A binder for the small ribosomal subunit protein bS6 from Alphaproteobacteria has to cover a chemically mixed surface. The site is largely a face of β-strands, where aliphatic and aromatic side chains lie among charged ones, and a loop beside it offers exposed backbone groups. Covering nonpolar atoms releases water, but any polar group covered with them needs a new partner to replace the water it loses.

Target sequence: MSFYENIFIARQDLSPNQVDALVEGYKKLVQDQKGEVKEHEYWGLRTLAYPIRKNRRGHYVLLKIKASGKTISALRHEMNLNEDILKSLSVKVDKLEEGPSVMMQTKRDSE

Starting design, a 75-residue helical minibinder: MSVKKELKKLIKKTKKALKKPSVKNLAITDDQRNKEKEIKEKYPKEEVKKLLKESQKLLEKLEKQVKELEKAQNQ

Predicted complex (target, then binder):
Amino acid sequence: MSFYENIFIARQDLSPNQVDALVEGYKKLVQDQKGEVKEHEYWGLRTLAYPIRKNRRGHYVLLKIKASGKTISALRHEMNLNEDILKSLSVKVDKLEEGPSVMMQTKRDSE
Amino acid sequence: MSVKKELKKLIKKTKKALKKPSVKNLAITDDQRNKEKEIKEKYPKEEVKKLLKESQKLLEKLEKQVKELEKAQNQ
Repeated sequence: MSFYENIFIARQDLSPNQVDALVEGYKKLVQDQKGEVKEHEYWGLRTLAYPIRKNRRGHYVLLKIKASGKTISALRHEMNLNEDILKSLSVKVDKLEEGPSVMMQTKRDSE
Repeated sequence: MSVKKELKKLIKKTKKALKKPSVKNLAITDDQRNKEKEIKEKYPKEEVKKLLKESQKLLEKLEKQVKELEKAQNQ
């Protein structure tokens, strides 16, 4: 078992309930493979650096995961197949940080 | 002055992000790319242009780091 952070970007036109459903589905996938999504963070609907499949914005979600590498590969495969997911990235980390990421503040910290 | 302050803030944030590769850098690069485009269009002053060039060079380094993370996950 190792620690991973995963970020995914979901299609702009999804409702909040649909984004929540994506998160719950991936939590279940990880759980079914003996892992655990310890926390997740919704970073908001943000403008992409460049459009992806005609989406100019996307819902950014962070998942903090304790799982095997095989579980993360399965998660990445499933995200790649999902038309609602524009992009995802997983990185192995030494530990999962507790509490909100700095990205939870980025929308509000404009000057 | 707030534009120059904002650019210096972005430069500091990018330098910090370069020290610690993270999935968060994907969001940082997207946000920063869009902010730099906005600033470039609105504030064509020479001093702003110098800070913007510095920020852009750092952002390119951070984008390369994100691409390397993406390549690593595919292997």

The structures and every effect on binding described here come from computational prediction, with nothing measured. Each mutant carries one substitution in the binder and is compared with the incumbent, the best design up to that point.

## Mutant 1: L26F

What does an aromatic ring do in place of leucine in the binder's second helix?

Result: L26F is strongly disfavored by the calculation. L26 rests against the target's K87, whereas the mutant cannot be placed on the target with confidence. The larger, stiffer ring may not fit the available space.

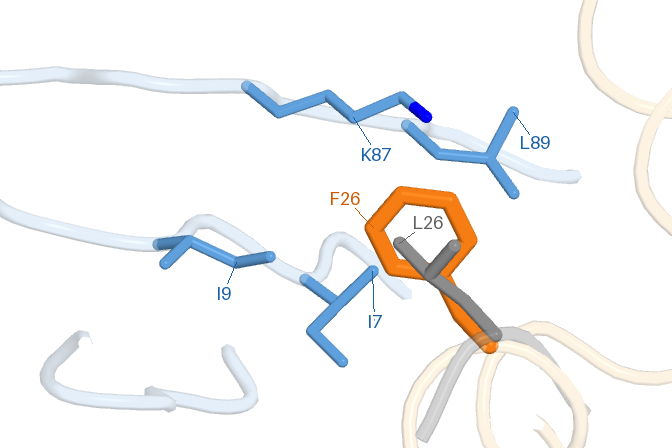
L26F near target I7, I9, K87 and L89, with the old side chain in gray, the new one in orange and target residues in blue. Throughout, dashed lines are the polar contacts of just the one model drawn; the description keeps to bonds found in a majority of the models.

## Mutant 2: I28M

How does the second helix respond to a flexible, unbranched side chain at position 28?

Result: I28M is expected to be a weaker binder. I28 only grazes the target's M103, yet with methionine the predicted binding mode becomes uncertain. So marginal a contact does not explain the loss.

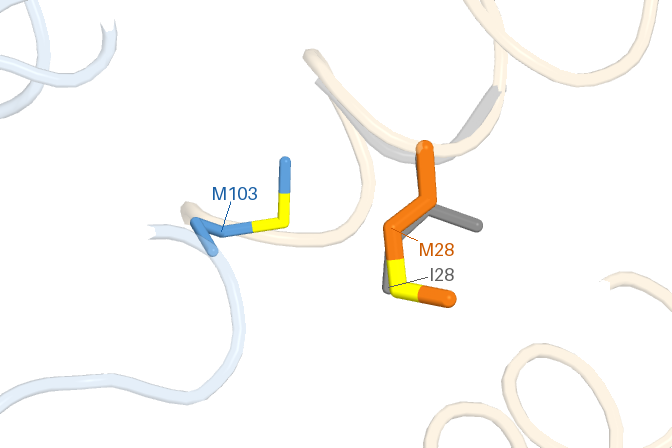
I28M beside target M103.

## Mutant 3: V23P

What follows from putting proline near the start of the second helix?

Result: The calculation heavily disfavors V23P. V23 nestles among the target's E5, I7, L89, S90 and V91, and no reliable complex emerges for the mutant. Proline is often tolerated in a helix's first turn, so the trouble may lie in losing valine's branched shape against these strands.

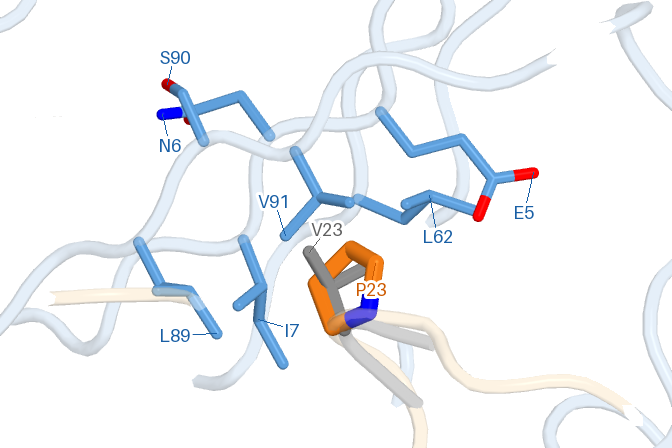
V23P among target E5, I7, L89, S90, V91 and their neighbors.

## Mutant 4: L26V

How does a smaller aliphatic residue fare at position 26?

Result: L26V is expected to bind about as well as the incumbent, which stays. The side chain gives up leucine's contact with target K87 and touches target I7 instead. Taken with L26F, this suggests that the position accepts modest aliphatic groups but has little room for a ring.

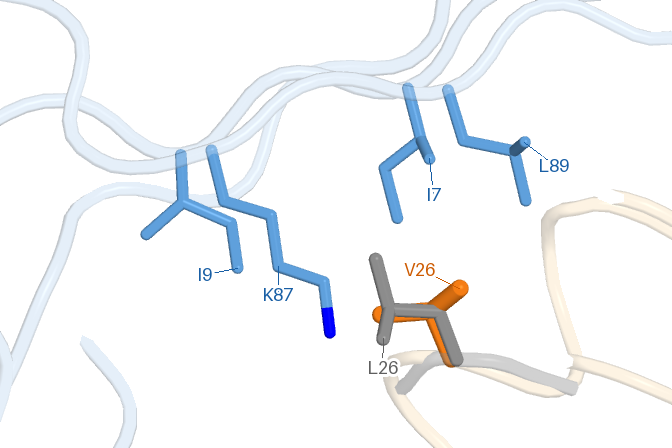
L26V near target I7, I9, K87 and L89.

## Mutant 5: V23H

What happens with an imidazole ring at position 23?

Result: V23H is expected to be a far weaker binder. Valine's fit against target I7, L89 and V91 gives way to an arrangement too uncertain to interpret. Histidine is larger and more polar, and together with proline it suggests that this patch selects for both shape and hydrophobicity.

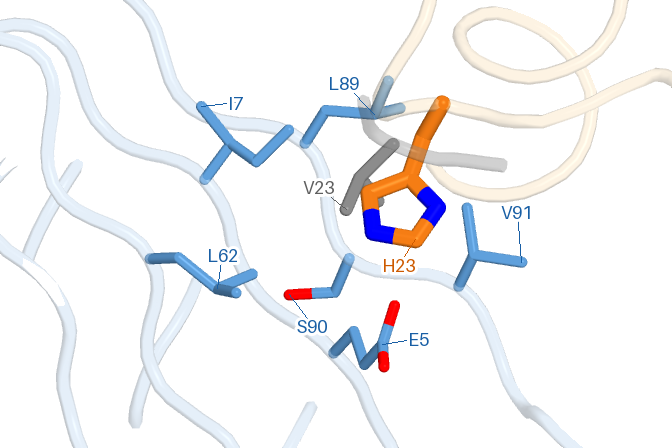
V23H among target E5, I7, L62, L89, S90 and V91.

## Mutant 6: N34E

What is the effect of a longer, acidic side chain at position 34 of the second helix?

Result: N34E is disfavored by the calculation. N34 lies against target T47 and hydrogen-bonds to the backbone of T47 and L48, while the mutant has no dependable docked position. An amide can donate hydrogen bonds and a carboxylate cannot, though the extra length could also matter.

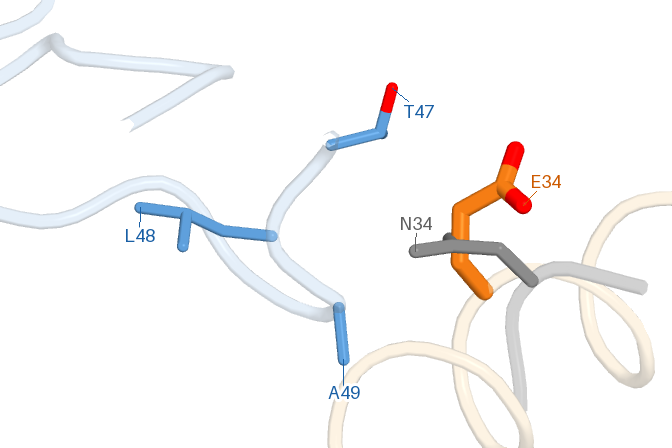
N34E beside target T47, L48 and A49.

## Mutant 7: N34D

And what of an acid the same size as asparagine?

Result: N34D is also expected to be a weaker binder. Again a model with hydrogen bonds to the backbone of target T47 and L48 is replaced by an uncertain one. Since aspartate preserves the length, the likelier cause for both acids is the lost donor or the added negative charge.

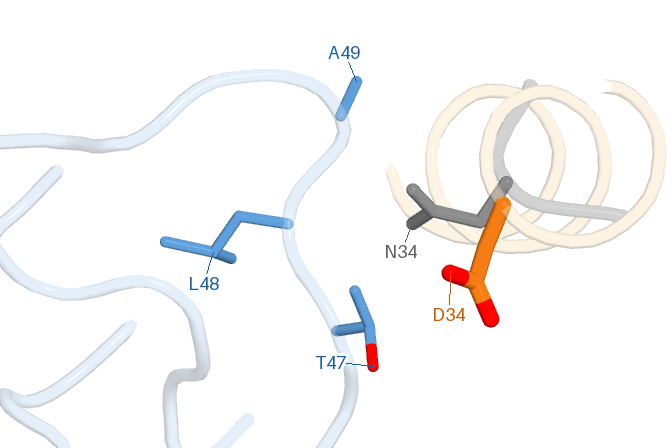
N34D beside target T47, L48 and A49.

## Mutant 8: N25G

What comes of removing the side chain at position 25 in the second helix?

Result: The calculation is essentially indifferent to N25G, and the incumbent remains. Neither asparagine nor glycine keeps a steady contact with the target. The neighboring binder residue L26 picks up a contact with target I7, with no evident benefit overall.

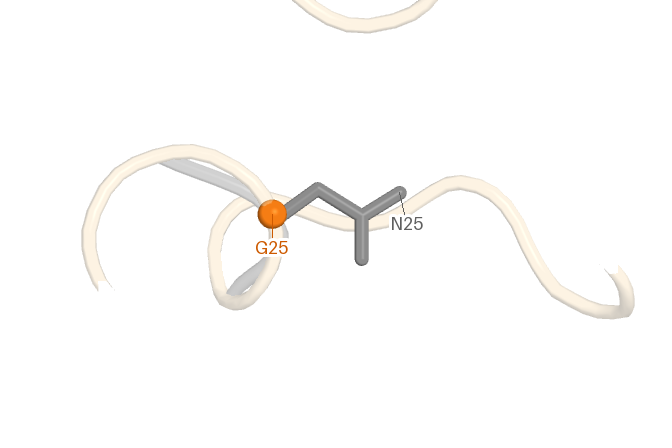
N25G, with no target residue close enough to be drawn.

## Mutant 9: S22N

How does asparagine compare with serine in the loop leading into the second helix?

Result: S22N is disfavored by the calculation. Both residues merely brush the target's E5, so the contacts do not account for the difference. Serine often caps the beginning of a helix, and a change in that local geometry is one possibility.

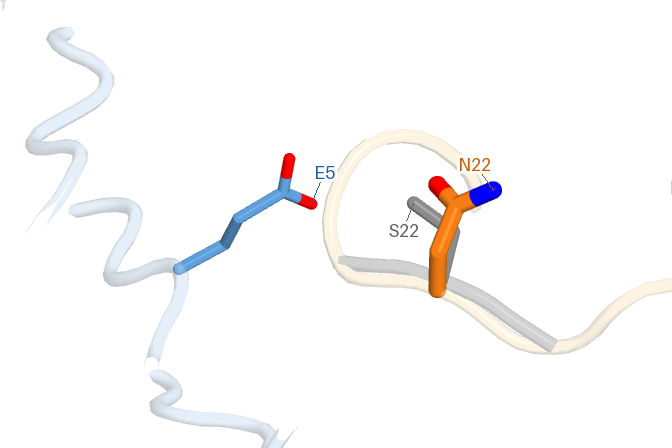
S22N beside target E5.

## Mutant 10: K37R

Does it matter which basic residue occupies position 37 in the second helix?

Result: K37R is expected to be a stronger binder and becomes the incumbent. Arginine keeps lysine's hydrogen bond to the backbone of target A49, and binder L26 gains a contact with target I7. That contact also appeared in the neutral N25G mutant, so it is a doubtful explanation. The guanidinium group may simply offer the backbone better hydrogen-bond geometry.

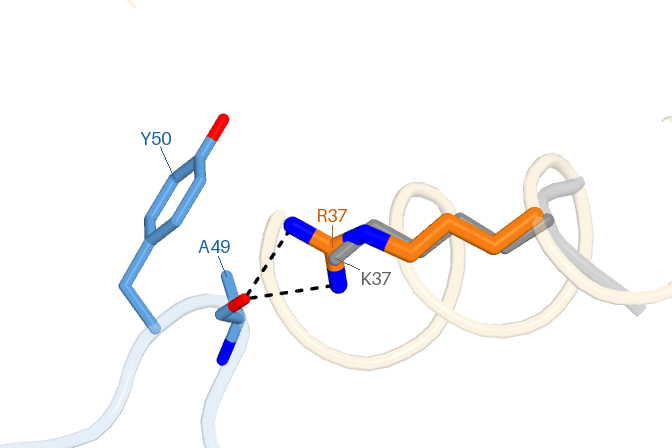
K37R beside target A49 and Y50.

## Mutant 11: D30M

What happens when methionine replaces an acid in the middle of the second helix?

Result: The calculation favors D30M, which joins K37R in the incumbent. D30 packs against target L48 and A49 and hydrogen-bonds to Y60 and the A49 backbone. Methionine gives up those bonds, keeps the packing and extends it to target Y50. Elsewhere, binder L26 loses contact with target I7, and binder N34 stops packing against target T47. Covering the nonpolar loop without burying a charge appears to outweigh these losses.

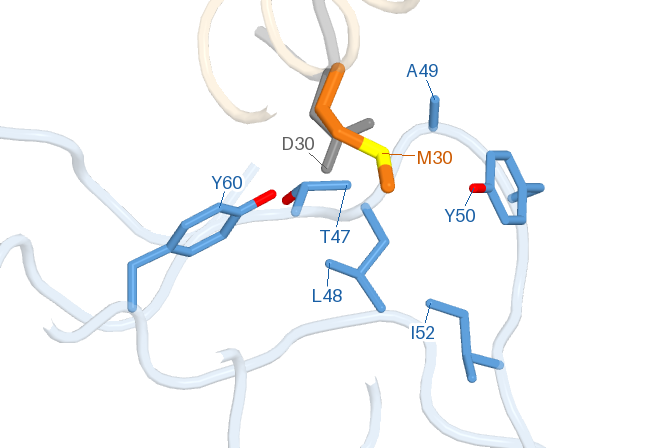
D30M near target L48, A49, Y50, Y60 and their neighbors.

## Mutant 12: E70P

What does proline do at position 70, in the third helix?

Result: E70P is expected to be a much weaker binder. E70 forms a salt bridge with target K87 and leans on L89, but the mutant yields no trustworthy complex. Proline removes the charge and the backbone NH needed within a helix, and this substitution cannot separate the two effects.

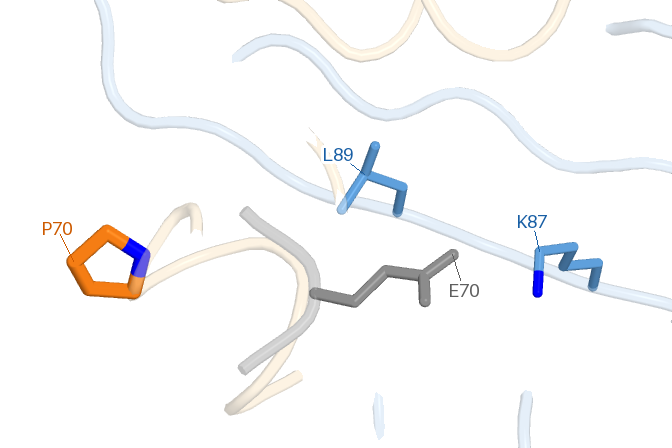
E70P, with the mutant laid onto the earlier design's pose, near target K87 and L89.

## Mutant 13: K5E

What is the effect of reversing a charge in the binder's first helix?

Result: K5E is favored by the calculation and is carried forward with K37R and D30M. Neither residue holds a steady contact with the target, so the interface offers no direct explanation. Glutamate near a helix's N-terminus suits the helix dipole and might ease repulsion in this lysine-rich segment, but that is conjecture.

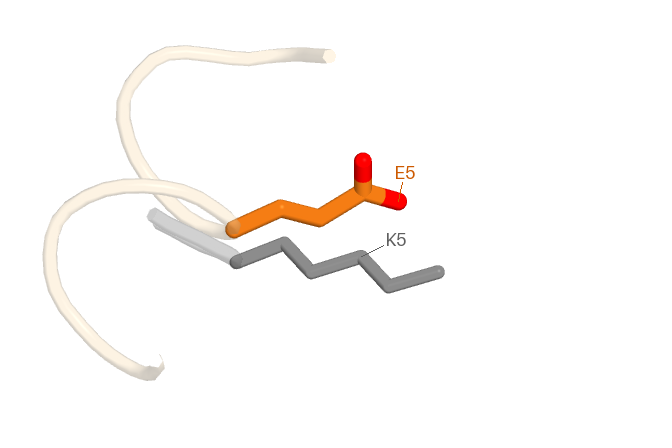
K5E in the binder, with no target residue near enough to be drawn.

## Mutant 14: M30N

How does a neutral amide perform at position 30?

Result: A weaker binder is expected from M30N. Asparagine still packs against target L48 and A49 and adds hydrogen bonds to the backbone of T47 and A49, but it lacks methionine's contact with Y50. Binder L26, N34 and R37 gain contacts with target I7, A49 and Y50, respectively, without making up the difference. Because asparagine is uncharged, methionine's advantage probably involves its nonpolar reach as well as its neutrality.

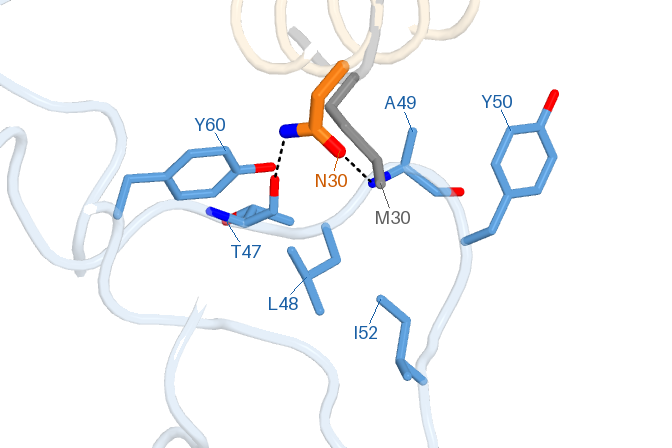
M30N near target T47, L48, A49, Y50, I52 and Y60.

## Mutant 15: L69Q

What follows when glutamine replaces a leucine in the third helix?

Result: L69Q is strongly disfavored by the calculation. L69 covers target L89 and V91, while glutamine reaches only L89. The likely cost is lost hydrophobic packing, compounded by a polar amide against a surface that cannot hydrogen-bond to it.

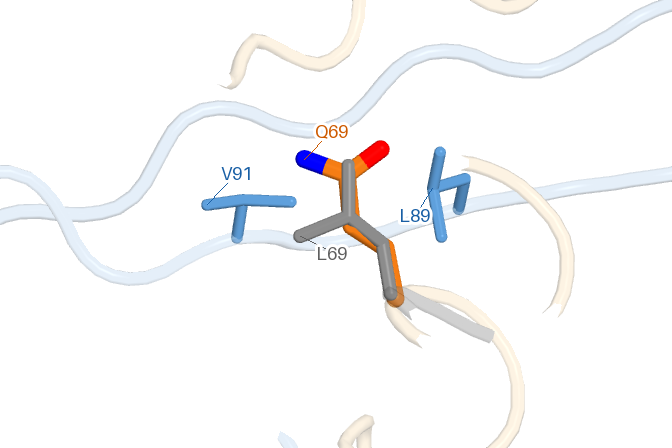
L69Q beside target L89 and V91.

## Mutant 16: K24Y

How does tyrosine compare with lysine at position 24, early in the second helix?

Result: The calculation disfavors K24Y. In the incumbent, K24 lies against target W43 and forms a salt bridge with the target's E5. Tyrosine keeps the W43 contact and also reaches target S101 and M103, but cannot form the salt bridge. The broader packing seems to be worth less than the charge pair.

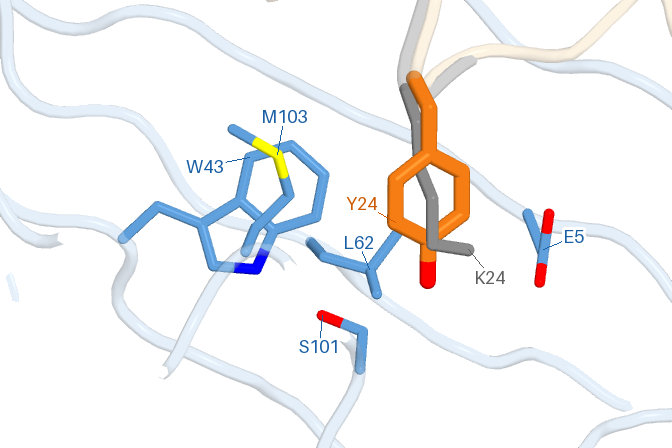
K24Y near target E5, W43, S101 and M103.

## Mutant 17: M30D

What happens if aspartate returns to position 30 now that the binder carries K5E?

Result: M30D is expected to be a weaker binder. The hydrogen bonds to target Y60 and the A49 backbone return, as does the packing of binder N34 on target T47, but the contact with target Y50 disappears. This agrees with the earlier comparisons: both short polar residues add hydrogen bonds, yet neither matches methionine.

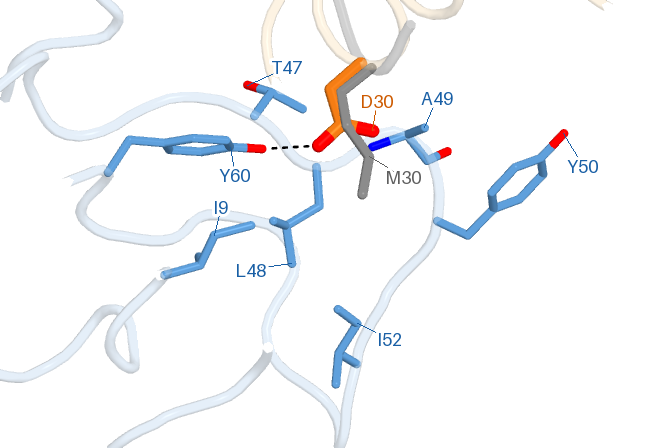
M30D near target L48, A49, Y50, Y60 and their neighbors.

## Mutant 18: D31E

What difference does one extra methylene make at position 31 in the second helix?

Result: D31E is heavily disfavored by the calculation. D31 forms a salt bridge with target R46, whereas glutamate makes only glancing contact with R46 and M103. The charge is unchanged, so the longer side chain probably carries the carboxylate out of position.

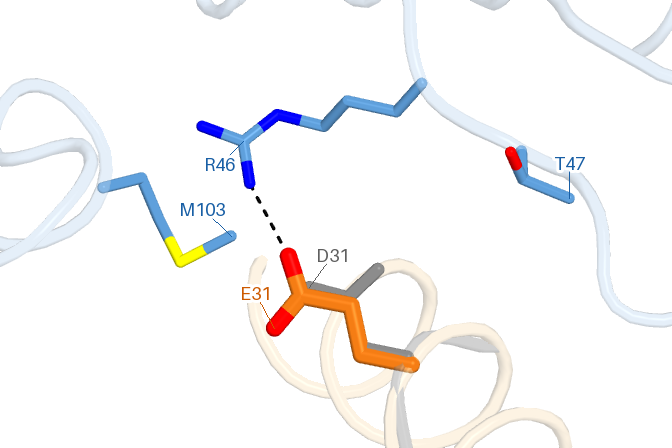
D31E near target R46, T47 and M103.

## Mutant 19: K24P

How does proline fare at position 24?

Result: K24P is expected to be a far weaker binder. Proline still touches target W43, and binder Q73 gains a hydrogen bond to the backbone of target S88, but the salt bridge with the target's E5 is gone. Tyrosine loses that bridge at a smaller cost, so proline may additionally strain the helix or suffer from covering less surface.

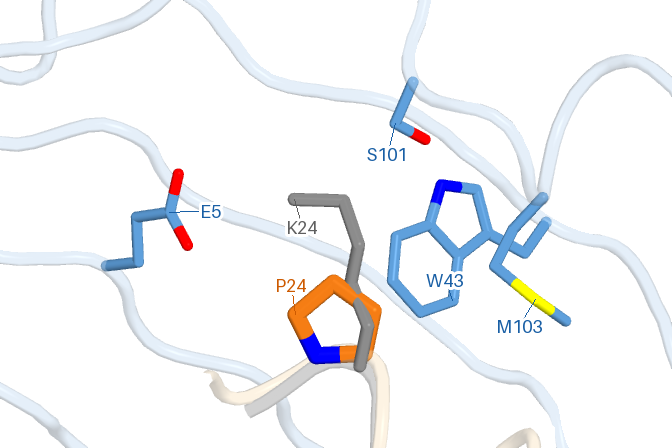
K24P near target E5, W43, S101 and M103.

## The resulting design

The best design combines K37R, D30M and K5E. It is expected to be a much stronger binder than the starting design, and its interface is predicted with confidence.

Final sequence: MSVKEELKKLIKKTKKALKKPSVKNLAITMDQRNKEREIKEKYPKEEVKKLLKESQKLLEKLEKQVKELEKAQNQ

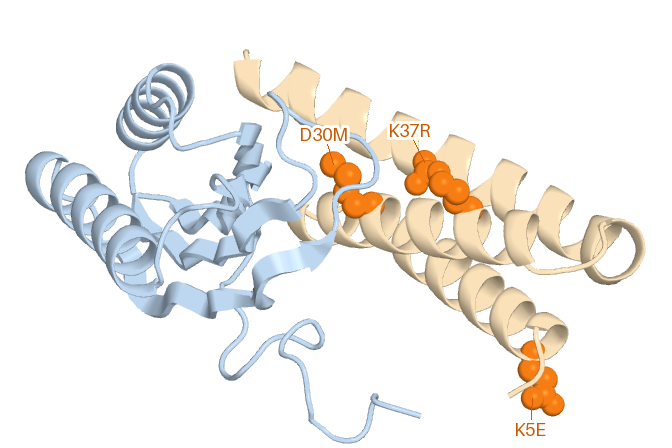
The whole final complex, with the target in pale blue, the binder in pale orange and the side chains that differ from the start as orange spheres.

## What the target wants from a binder

The predictions favor an interface carried by the second and third helices, with aliphatic side chains on the target's nonpolar patches. Binder V23 fits against target I7, L89 and V91, and binder L69 covers L89 and V91. Position 30 does best with methionine, a long nonpolar residue that spans target L48, A49 and Y50. Position 26 accepts leucine or valine.

Around this core, the calculation favors accurately placed polar groups. Binder K24 pairs with target E5, binder D31 with target R46, and binder E70 with target K87, although only proline was tried in place of E70. The target's backbone at T47 and A49 is served by binder N34 and R37, with the amide preferred to acids and arginine to lysine. Binder K20, A27, R33 and Q73 also contact the target, but their preferences are untested. Away from the interface, glutamate is favored over lysine at binder position 5, for reasons the contacts do not reveal.

The predictions argue against proline at 23, 24 or 70, rings at 23, 24 or 26, short polar residues at 30, a longer acid at 31, acids at 34 and glutamine at 69. Even the lightly touching S22 and I28 are preferred to the replacements tried. On this surface, additional contacts do not reliably improve predicted binding, and the match of each side chain's shape, reach and polarity to its own patch appears to matter more.